# Fitting a helical minibinder to a cupin

A binding site made mostly of loops poses an awkward chemical problem. Greasy side chains, charges and backbone groups lie side by side, and a partner has to cover the first without leaving the others short of water or hydrogen bonds. The site on this cupin from Marinigracilibium pacificum presented just such a mixture, and the binder facing it was a 77-residue miniprotein with two helices.

Target sequence: MHRNDKYSEMSKGTVLILDKIVEYTSSAVNKKTIIKKNTGNITAISFDRGEELTQNSLPFDTFIQVMDGKTEVTIDKKSSKLLKGEAIIIPAHSLYTIKASDERCKIIAIIIKSGYENLSLN

Starting binder: MSLKEQLKALIKEMKAKNKGFDKAKKEFDRLDKSGDKSPATEKRLDELENLMDQLDSEKESKILEFERLYKEYKAQQ

Co-folded model of the target and the binder:
Amino acid sequence: MHRNDKYSEMSKGTVLILDKIVEYTSSAVNKKTIIKKNTGNITAISFDRGEELTQNSLPFDTFIQVMDGKTEVTIDKKSSKLLKGEAIIIPAHSLYTIKASDERCKIIAIIIKSGYENLSLN
Amino acid sequence: MSLKEQLKALIKEMKAKNKGFDKAKKEFDRLDKSGDKSPATEKRLDELENLMDQLDSEKESKILEFERLYKEYKAQQ
């Protein structure tokens, strides 16, 4: 069995404490799905110190907010340091890296995947 | 097939992928919440995850194609 709980959502209608959703795991990146729909998702992610994640945003904007610690987000070779409470929008069609260089961090990532299905063409 | 017709076909395909995903997710949620850990249920959960991954990937490809053709369509307007 290789199920990674990617599609298992958290309970609706229950108060969430955002920086408690996901735990730190030694020498690892840990993910917890909050919402997972075909039209978008919300994921909590923790990075132990020294860990990183590199991804392509493809055709979707991604909103990142730091919930604990601090991180460096590099978007197409341009780096930004984010402290707790700060956020950045990663534009579609970007290569980006989220790195916990000197301190572990927790983020919330939000991806919006829709908009075209309702377009009217003349 | 005209550019407009191609775009309409892509919209229809994206809606079909959404519908397929929603159906698979509904079944996944039911089984996941059941707590049933039998081999048959775990196998079905794996199948549903694979199906949702496939539908997401196929929709992503259709979105990329739509973006390219829509730019051309808008340029003709």

Each step made one or two swaps in the template, meaning the best binder so far. All structures and effects on binding came from a computer model's predictions, and none was measured.

## 1. Met14Arg and Tyr70Ile

The Met14Arg and Tyr70Ile variant was predicted to keep the template's affinity. On the binder's first helix, arginine preserved methionine's contact with target Tyr116 and added a salt bridge to target Glu117. On the second, isoleucine rested against target Leu119, as tyrosine had. The new charge pair brought no evident net gain, and the starting design remained the template.

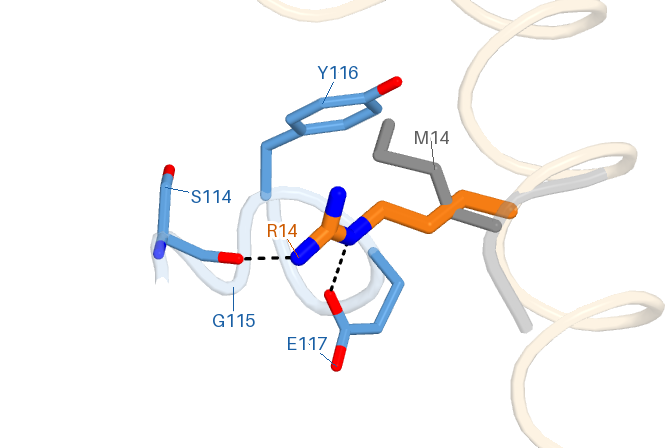
Met14Arg near target Tyr116 and Glu117, with the old side chain in gray, the new one in orange and target residues in blue. These views use one predicted model apiece and draw its polar contacts as dashes; only those that persist from model to model count as bonds in the text.

## 2. Lys25Ala

In the Lys25Ala variant, the binder's modelled hold on the target was weaker. This first-helix lysine had formed a salt bridge with target Glu9, while alanine made no lasting contact. The bridge was probably worth more than any relief from the like charge of nearby target Lys37. Lysine stayed.

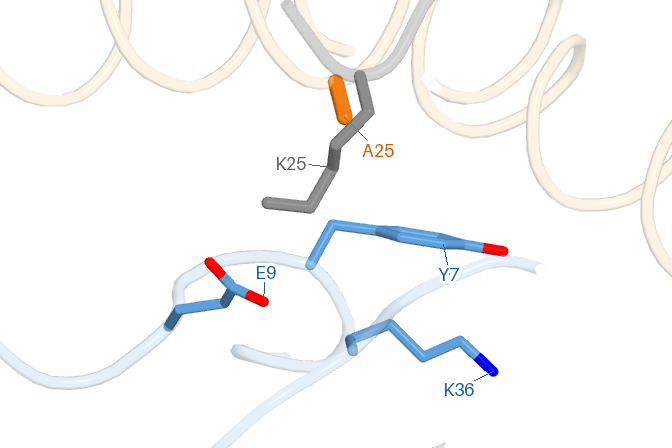
Lys25Ala with target Tyr7, Glu9 and Lys36.

## 3. Ile11Gln

Against the target, the Ile11Gln variant was predicted to perform better than the template. Isoleucine, on the first helix, had leaned on target Glu117 and Leu121. Glutamine still touched that glutamate, and it also hydrogen-bonded to the backbone of target Tyr116 and Leu119. Its amide apparently satisfied polar groups that a hydrocarbon could only cover. This variant became the template.

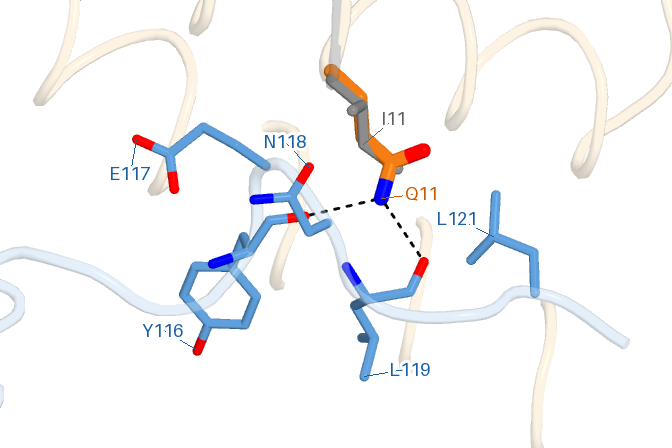
Ile11Gln with target Tyr116, Glu117, Leu119 and Leu121.

## 4. Leu64Tyr

As for Leu64Tyr, the binder ended up binding about as well as before in the model. The second-helix leucine had only grazed target Pro59 and His93. Tyrosine settled against both and hydrogen-bonded to the backbone of target Ser57. The contacts did not explain why this closer fit earned nothing, and the swap was set aside.

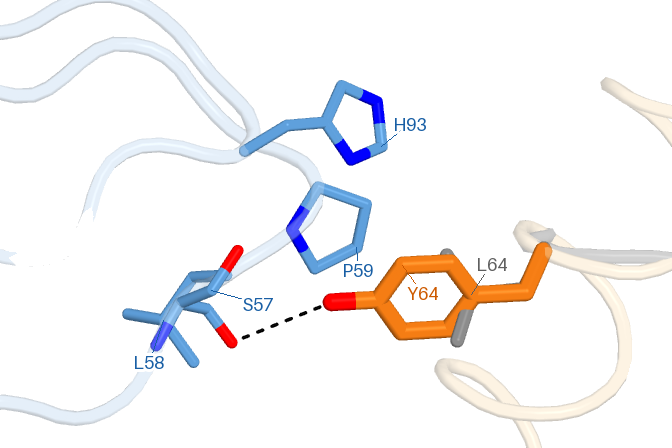
Leu64Tyr with target Ser57, Pro59 and His93.

## 5. Glu42Met and Glu67Ser

With the template as the baseline, Glu42Met and Glu67Ser sharply lowered predicted affinity. Both sat on the second helix. Methionine traded a salt bridge with target Arg3 for packing against target Met1 and Arg3. Serine scarcely reached target His93 and Tyr116, to which binder Glu67 had hydrogen-bonded. Either loss could have mattered, and neither swap was kept.

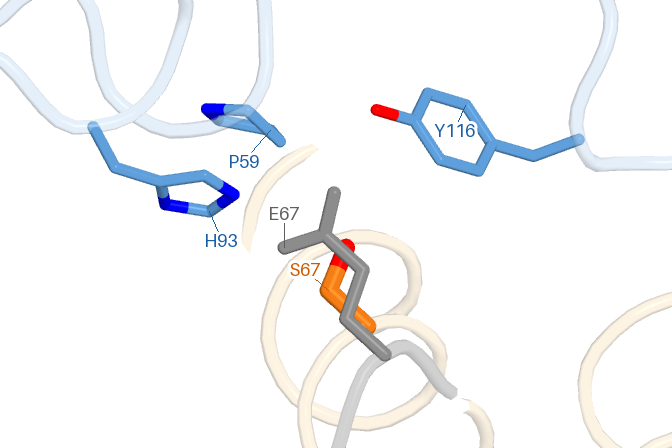
Glu67Ser with target Pro59, His93 and Tyr116.

## 6. Glu67Asp

Glu67Asp made predicted binding far weaker. Aspartate carried the same charge on a side chain one carbon shorter, and it lost the hydrogen bonds to target His93 and Tyr116, along with the packing against that tyrosine. Charge alone was evidently not enough: the carboxylate seemed to need glutamate's reach. The template kept Glu67.

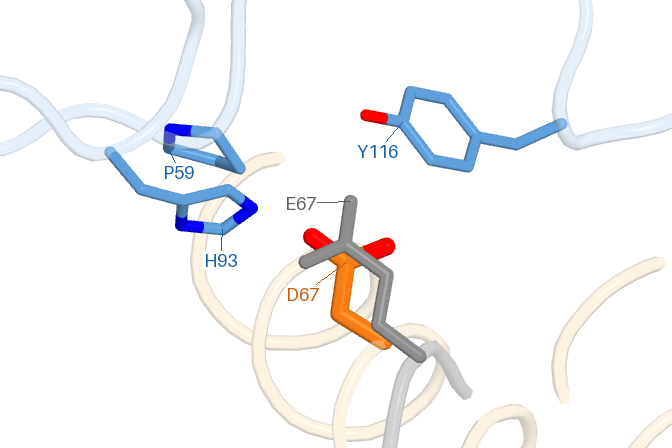
Glu67Asp with target Pro59, His93 and Tyr116.

## 7. Glu49Ser and Glu67Tyr

The Glu49Ser and Glu67Tyr variant was predicted to lose affinity. On the second helix, serine kept glutamate's contact with target Tyr7 but gave up the salt bridge to target Arg3. The new tyrosine lay against target His93 without reproducing the hydrogen bonds of binder Glu67. Both swaps removed polar interactions, so the cost could not be assigned to one. The pair was dropped.

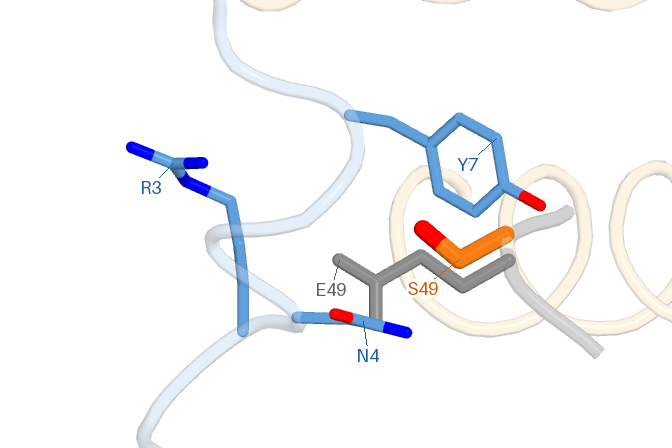
Glu49Ser with target Arg3, Asn4 and Tyr7.

## 8. Phe28Ile and Phe66Tyr

With Phe28Ile and Phe66Tyr, the binder's computed hold was essentially unchanged. On the first helix, isoleucine only brushed target Tyr7, where phenylalanine had packed. On the second, tyrosine retained the contact with target Tyr116 but not with target Leu119. A new salt bridge between binder Asp56 and target Lys36 may have offset the thinner packing. The template stood.

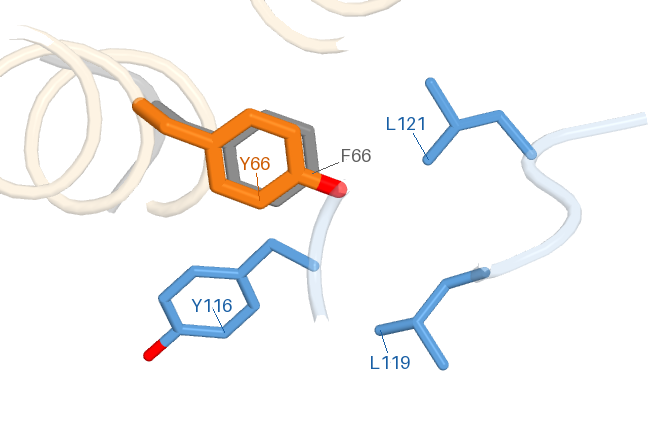
Phe66Tyr with target Tyr116, Leu119 and Leu121.

## 9. Gln11Val

The Gln11Val variant performed worse than the template in the prediction. Valine still touched target Glu117, but its side chain could not hydrogen-bond to the backbone of target Tyr116 and Leu119. Isoleucine and valine had now both fallen short of glutamine, which suggested that these bonds were its advantage. Glutamine stayed.

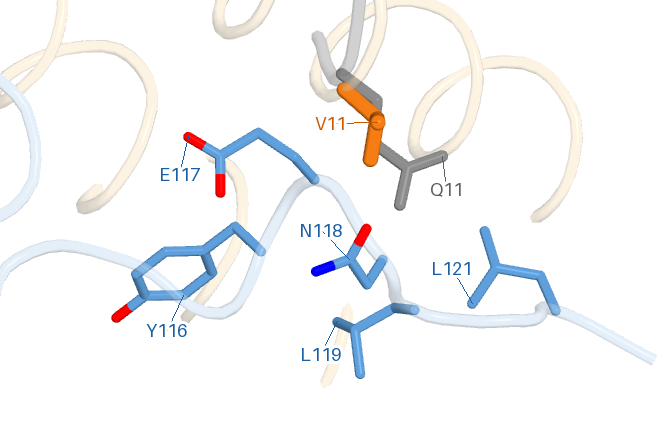
Gln11Val with target Tyr116, Glu117 and Leu119.

## 10. Leu45Met and Tyr73Trp

As for Leu45Met and Tyr73Trp, the binder ended up with better predicted binding. Both lay on the second helix, where methionine met target Arg3 much as leucine had. Tyrosine had only skimmed target Leu121 and Asn122, whereas tryptophan's broader ring packed against that leucine. Covering this greasy side chain was a plausible source of the gain, though neither swap was tried alone. Both entered the template.

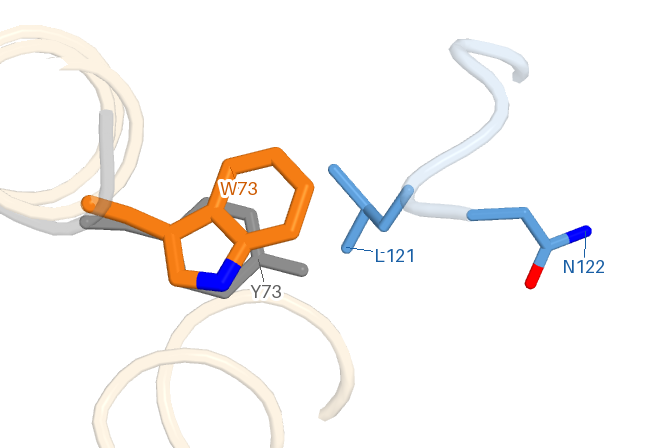
Tyr73Trp with target Leu121 and Asn122.

## 11. Ile63Val

Relative to the new template, Ile63Val lowered computed affinity. The second-helix isoleucine had nestled among target Pro59, Phe60 and Tyr116. Valine, one carbon smaller, lost touch with the phenylalanine and probably filled this hydrophobic patch less completely. Isoleucine was retained.

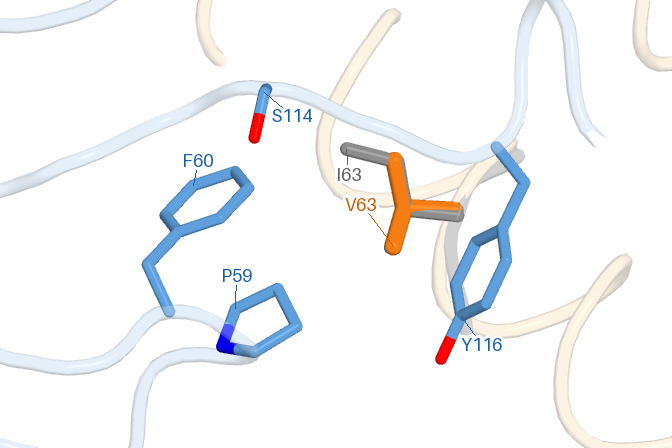
Ile63Val with target Pro59, Phe60 and Tyr116.

## 12. Asp56Glu and Glu60Thr

Asp56Glu and Glu60Thr made no real difference to predicted binding. At binder position 56, on the second helix, a salt bridge to target Lys113 gave way to one with target Lys36 and a hydrogen bond to target Tyr7. Threonine kept the packing against target Pro59 and Phe60 and extended it to target Leu58. It looked like an even trade, and the template was left alone.

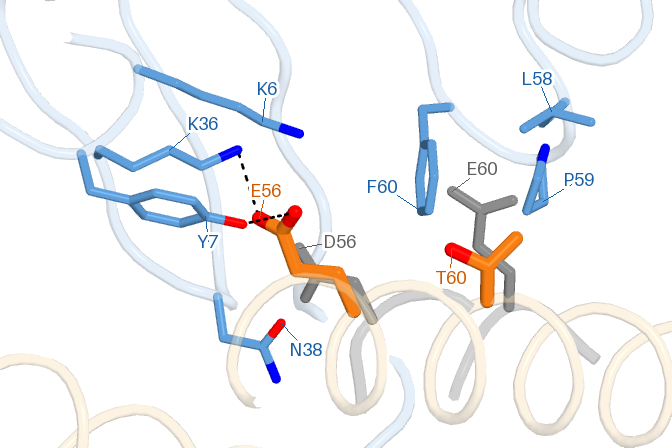
Asp56Glu and Glu60Thr with target Tyr7, Lys36, Leu58, Pro59 and Phe60.

## 13. Ile63Val and Leu64Tyr

The Ile63Val and Leu64Tyr variant was predicted to lose affinity. Tyrosine again reached target His93 and the backbone of target Ser57. This time valine kept all of isoleucine's partners, including target Phe60, so losing that contact could not be the whole story in step 11. Given the earlier single swaps, valine's smaller bulk was the likelier cause. Neither swap went forward.

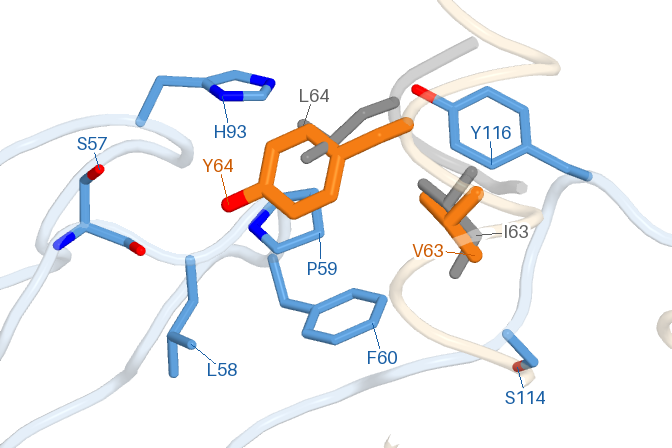
Ile63Val and Leu64Tyr with target Ser57, Pro59, Phe60, His93 and Tyr116.

## 14. Tyr70Glu

In the Tyr70Glu variant, the binder's modelled grip was weaker. Tyrosine had covered target Leu119 and Leu121, while glutamate made only glancing contact with the former. Since isoleucine had been tolerated here within the pair in step 1, the need was probably for nonpolar surface rather than for tyrosine itself. The swap was discarded.

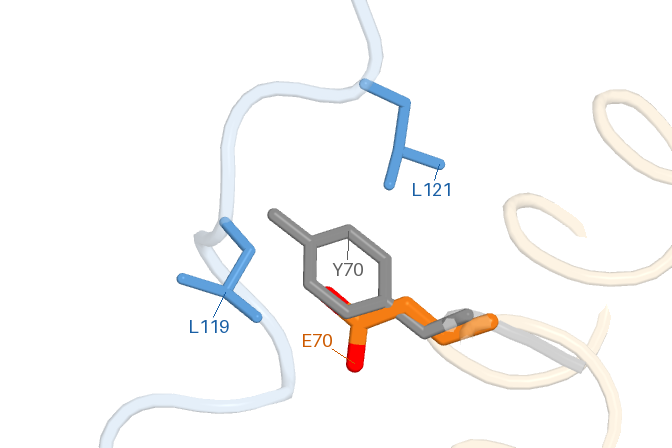
Tyr70Glu with target Leu119 and Leu121.

## 15. Lys15Arg

The Lys15Arg variant was predicted to perform on par with the template. Arginine preserved this first-helix position's positive charge and its contact with target Glu117, adding a hydrogen bond to that residue's backbone. The two basic side chains seemed interchangeable, and lysine remained.

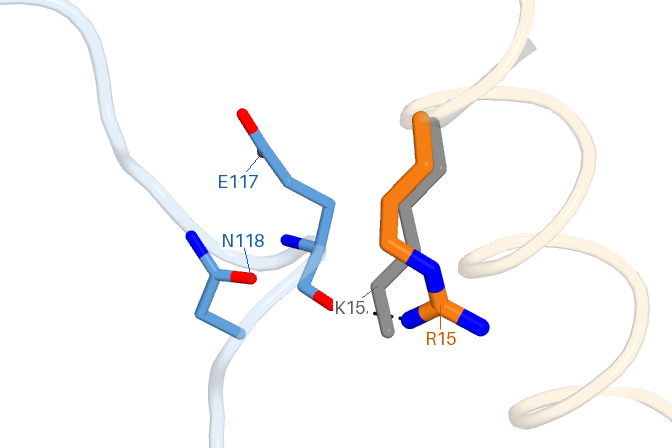
Lys15Arg with target Glu117 and Asn118.

## 16. Lys59Phe

As for Lys59Phe, the binder ended up binding worse in the model. The second-helix lysine had formed a salt bridge with target Glu117. Phenylalanine instead lay against target Asn38, Thr39 and Lys113, and binder Asn18 also lost its hydrogen bond to target Glu117. The added packing apparently could not repay the loss of that carboxylate's partners, so lysine stayed.

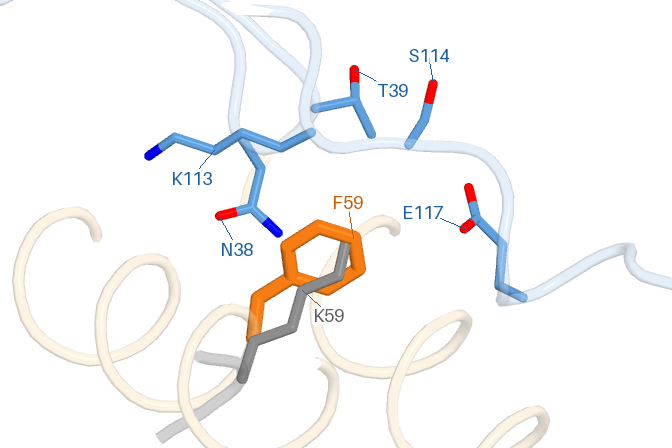
Lys59Phe with target Asn38, Thr39, Lys113 and Glu117.

## 17. Lys15Glu and Lys59Glu

Compared with the template, Lys15Glu and Lys59Glu greatly lowered predicted affinity. Both lysines had engaged target Glu117. Now binder Glu15 had no stable partner, and binder Glu59 rested against target Asn38. Placing acids around an acid probably added repulsion to the loss of the salt bridge, though each swap's share was unknown. Both were dropped.

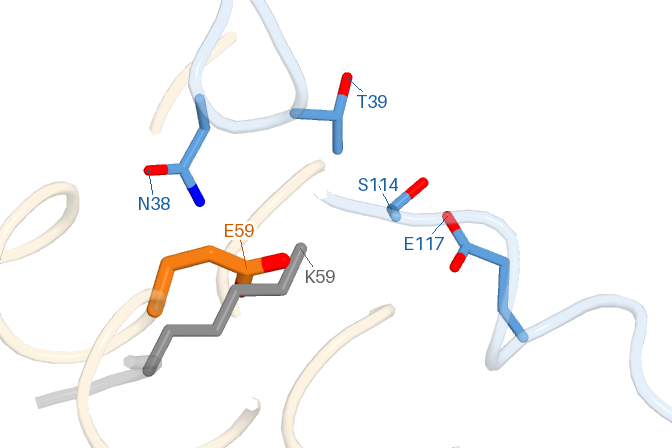
Lys59Glu with target Asn38, Thr39, Ser114 and Glu117.

## 18. Gln11Ile and Glu67Asp

Gln11Ile and Glu67Asp made computed binding much weaker. Isoleucine gave up glutamine's hydrogen bonds to the target backbone. Aspartate managed a hydrogen bond to target His93 this time but still missed target Tyr116. The result agreed with steps 3 and 6, and the template was unchanged.

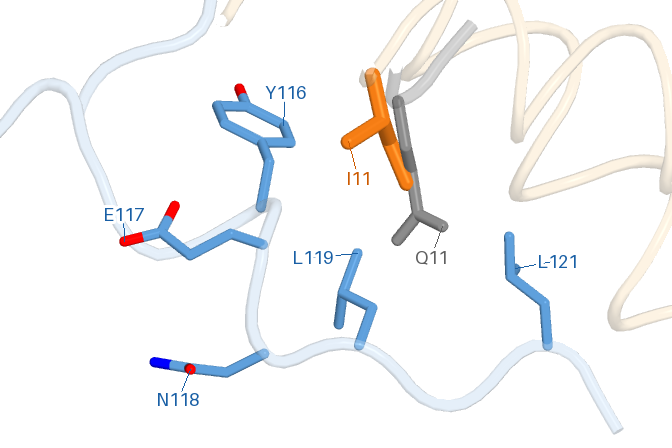
Gln11Ile with target Tyr116, Glu117, Leu119 and Leu121.

## The resulting design

The best design was the template from step 10, carrying Ile11Gln, Leu45Met and Tyr73Trp. It was predicted to bind far better than the start, and its interface was modelled with confidence.

Final binder: MSLKEQLKALQKEMKAKNKGFDKAKKEFDRLDKSGDKSPATEKRMDELENLMDQLDSEKESKILEFERLYKEWKAQQ

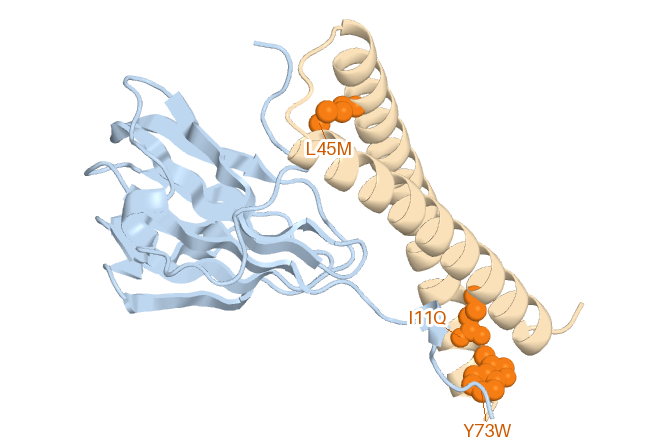
The whole final complex, with the target in pale blue, the binder in pale orange and the side chains that differ from the start as orange spheres.

## What this target wants

The predictions favored well-placed polar groups around target Tyr116 and Glu117. Binder position 11 did best with glutamine, whose amide reached the target backbone, and position 67 with glutamate, long enough to engage both target His93 and Tyr116. Positive charge suited the surroundings of target Glu117, with lysine at binder position 59 and lysine or arginine at 15. Farther away, binder Lys25 was worth keeping opposite target Glu9. Binder Glu42 and Glu49 may have served similarly against target Arg3, though each was changed only alongside position 67.

The target's greasy patches favored nonpolar bulk: isoleucine at binder position 63, a large hydrophobic side chain at 70, and tryptophan at 73, introduced together with methionine at 45. The predictions argued against hydrocarbon side chains at binder position 11, shorter ones at 63 or 67, and acids facing target Glu117 or target Leu119 and Leu121. Extra contacts alone, as at binder position 64, did not ensure better predicted binding.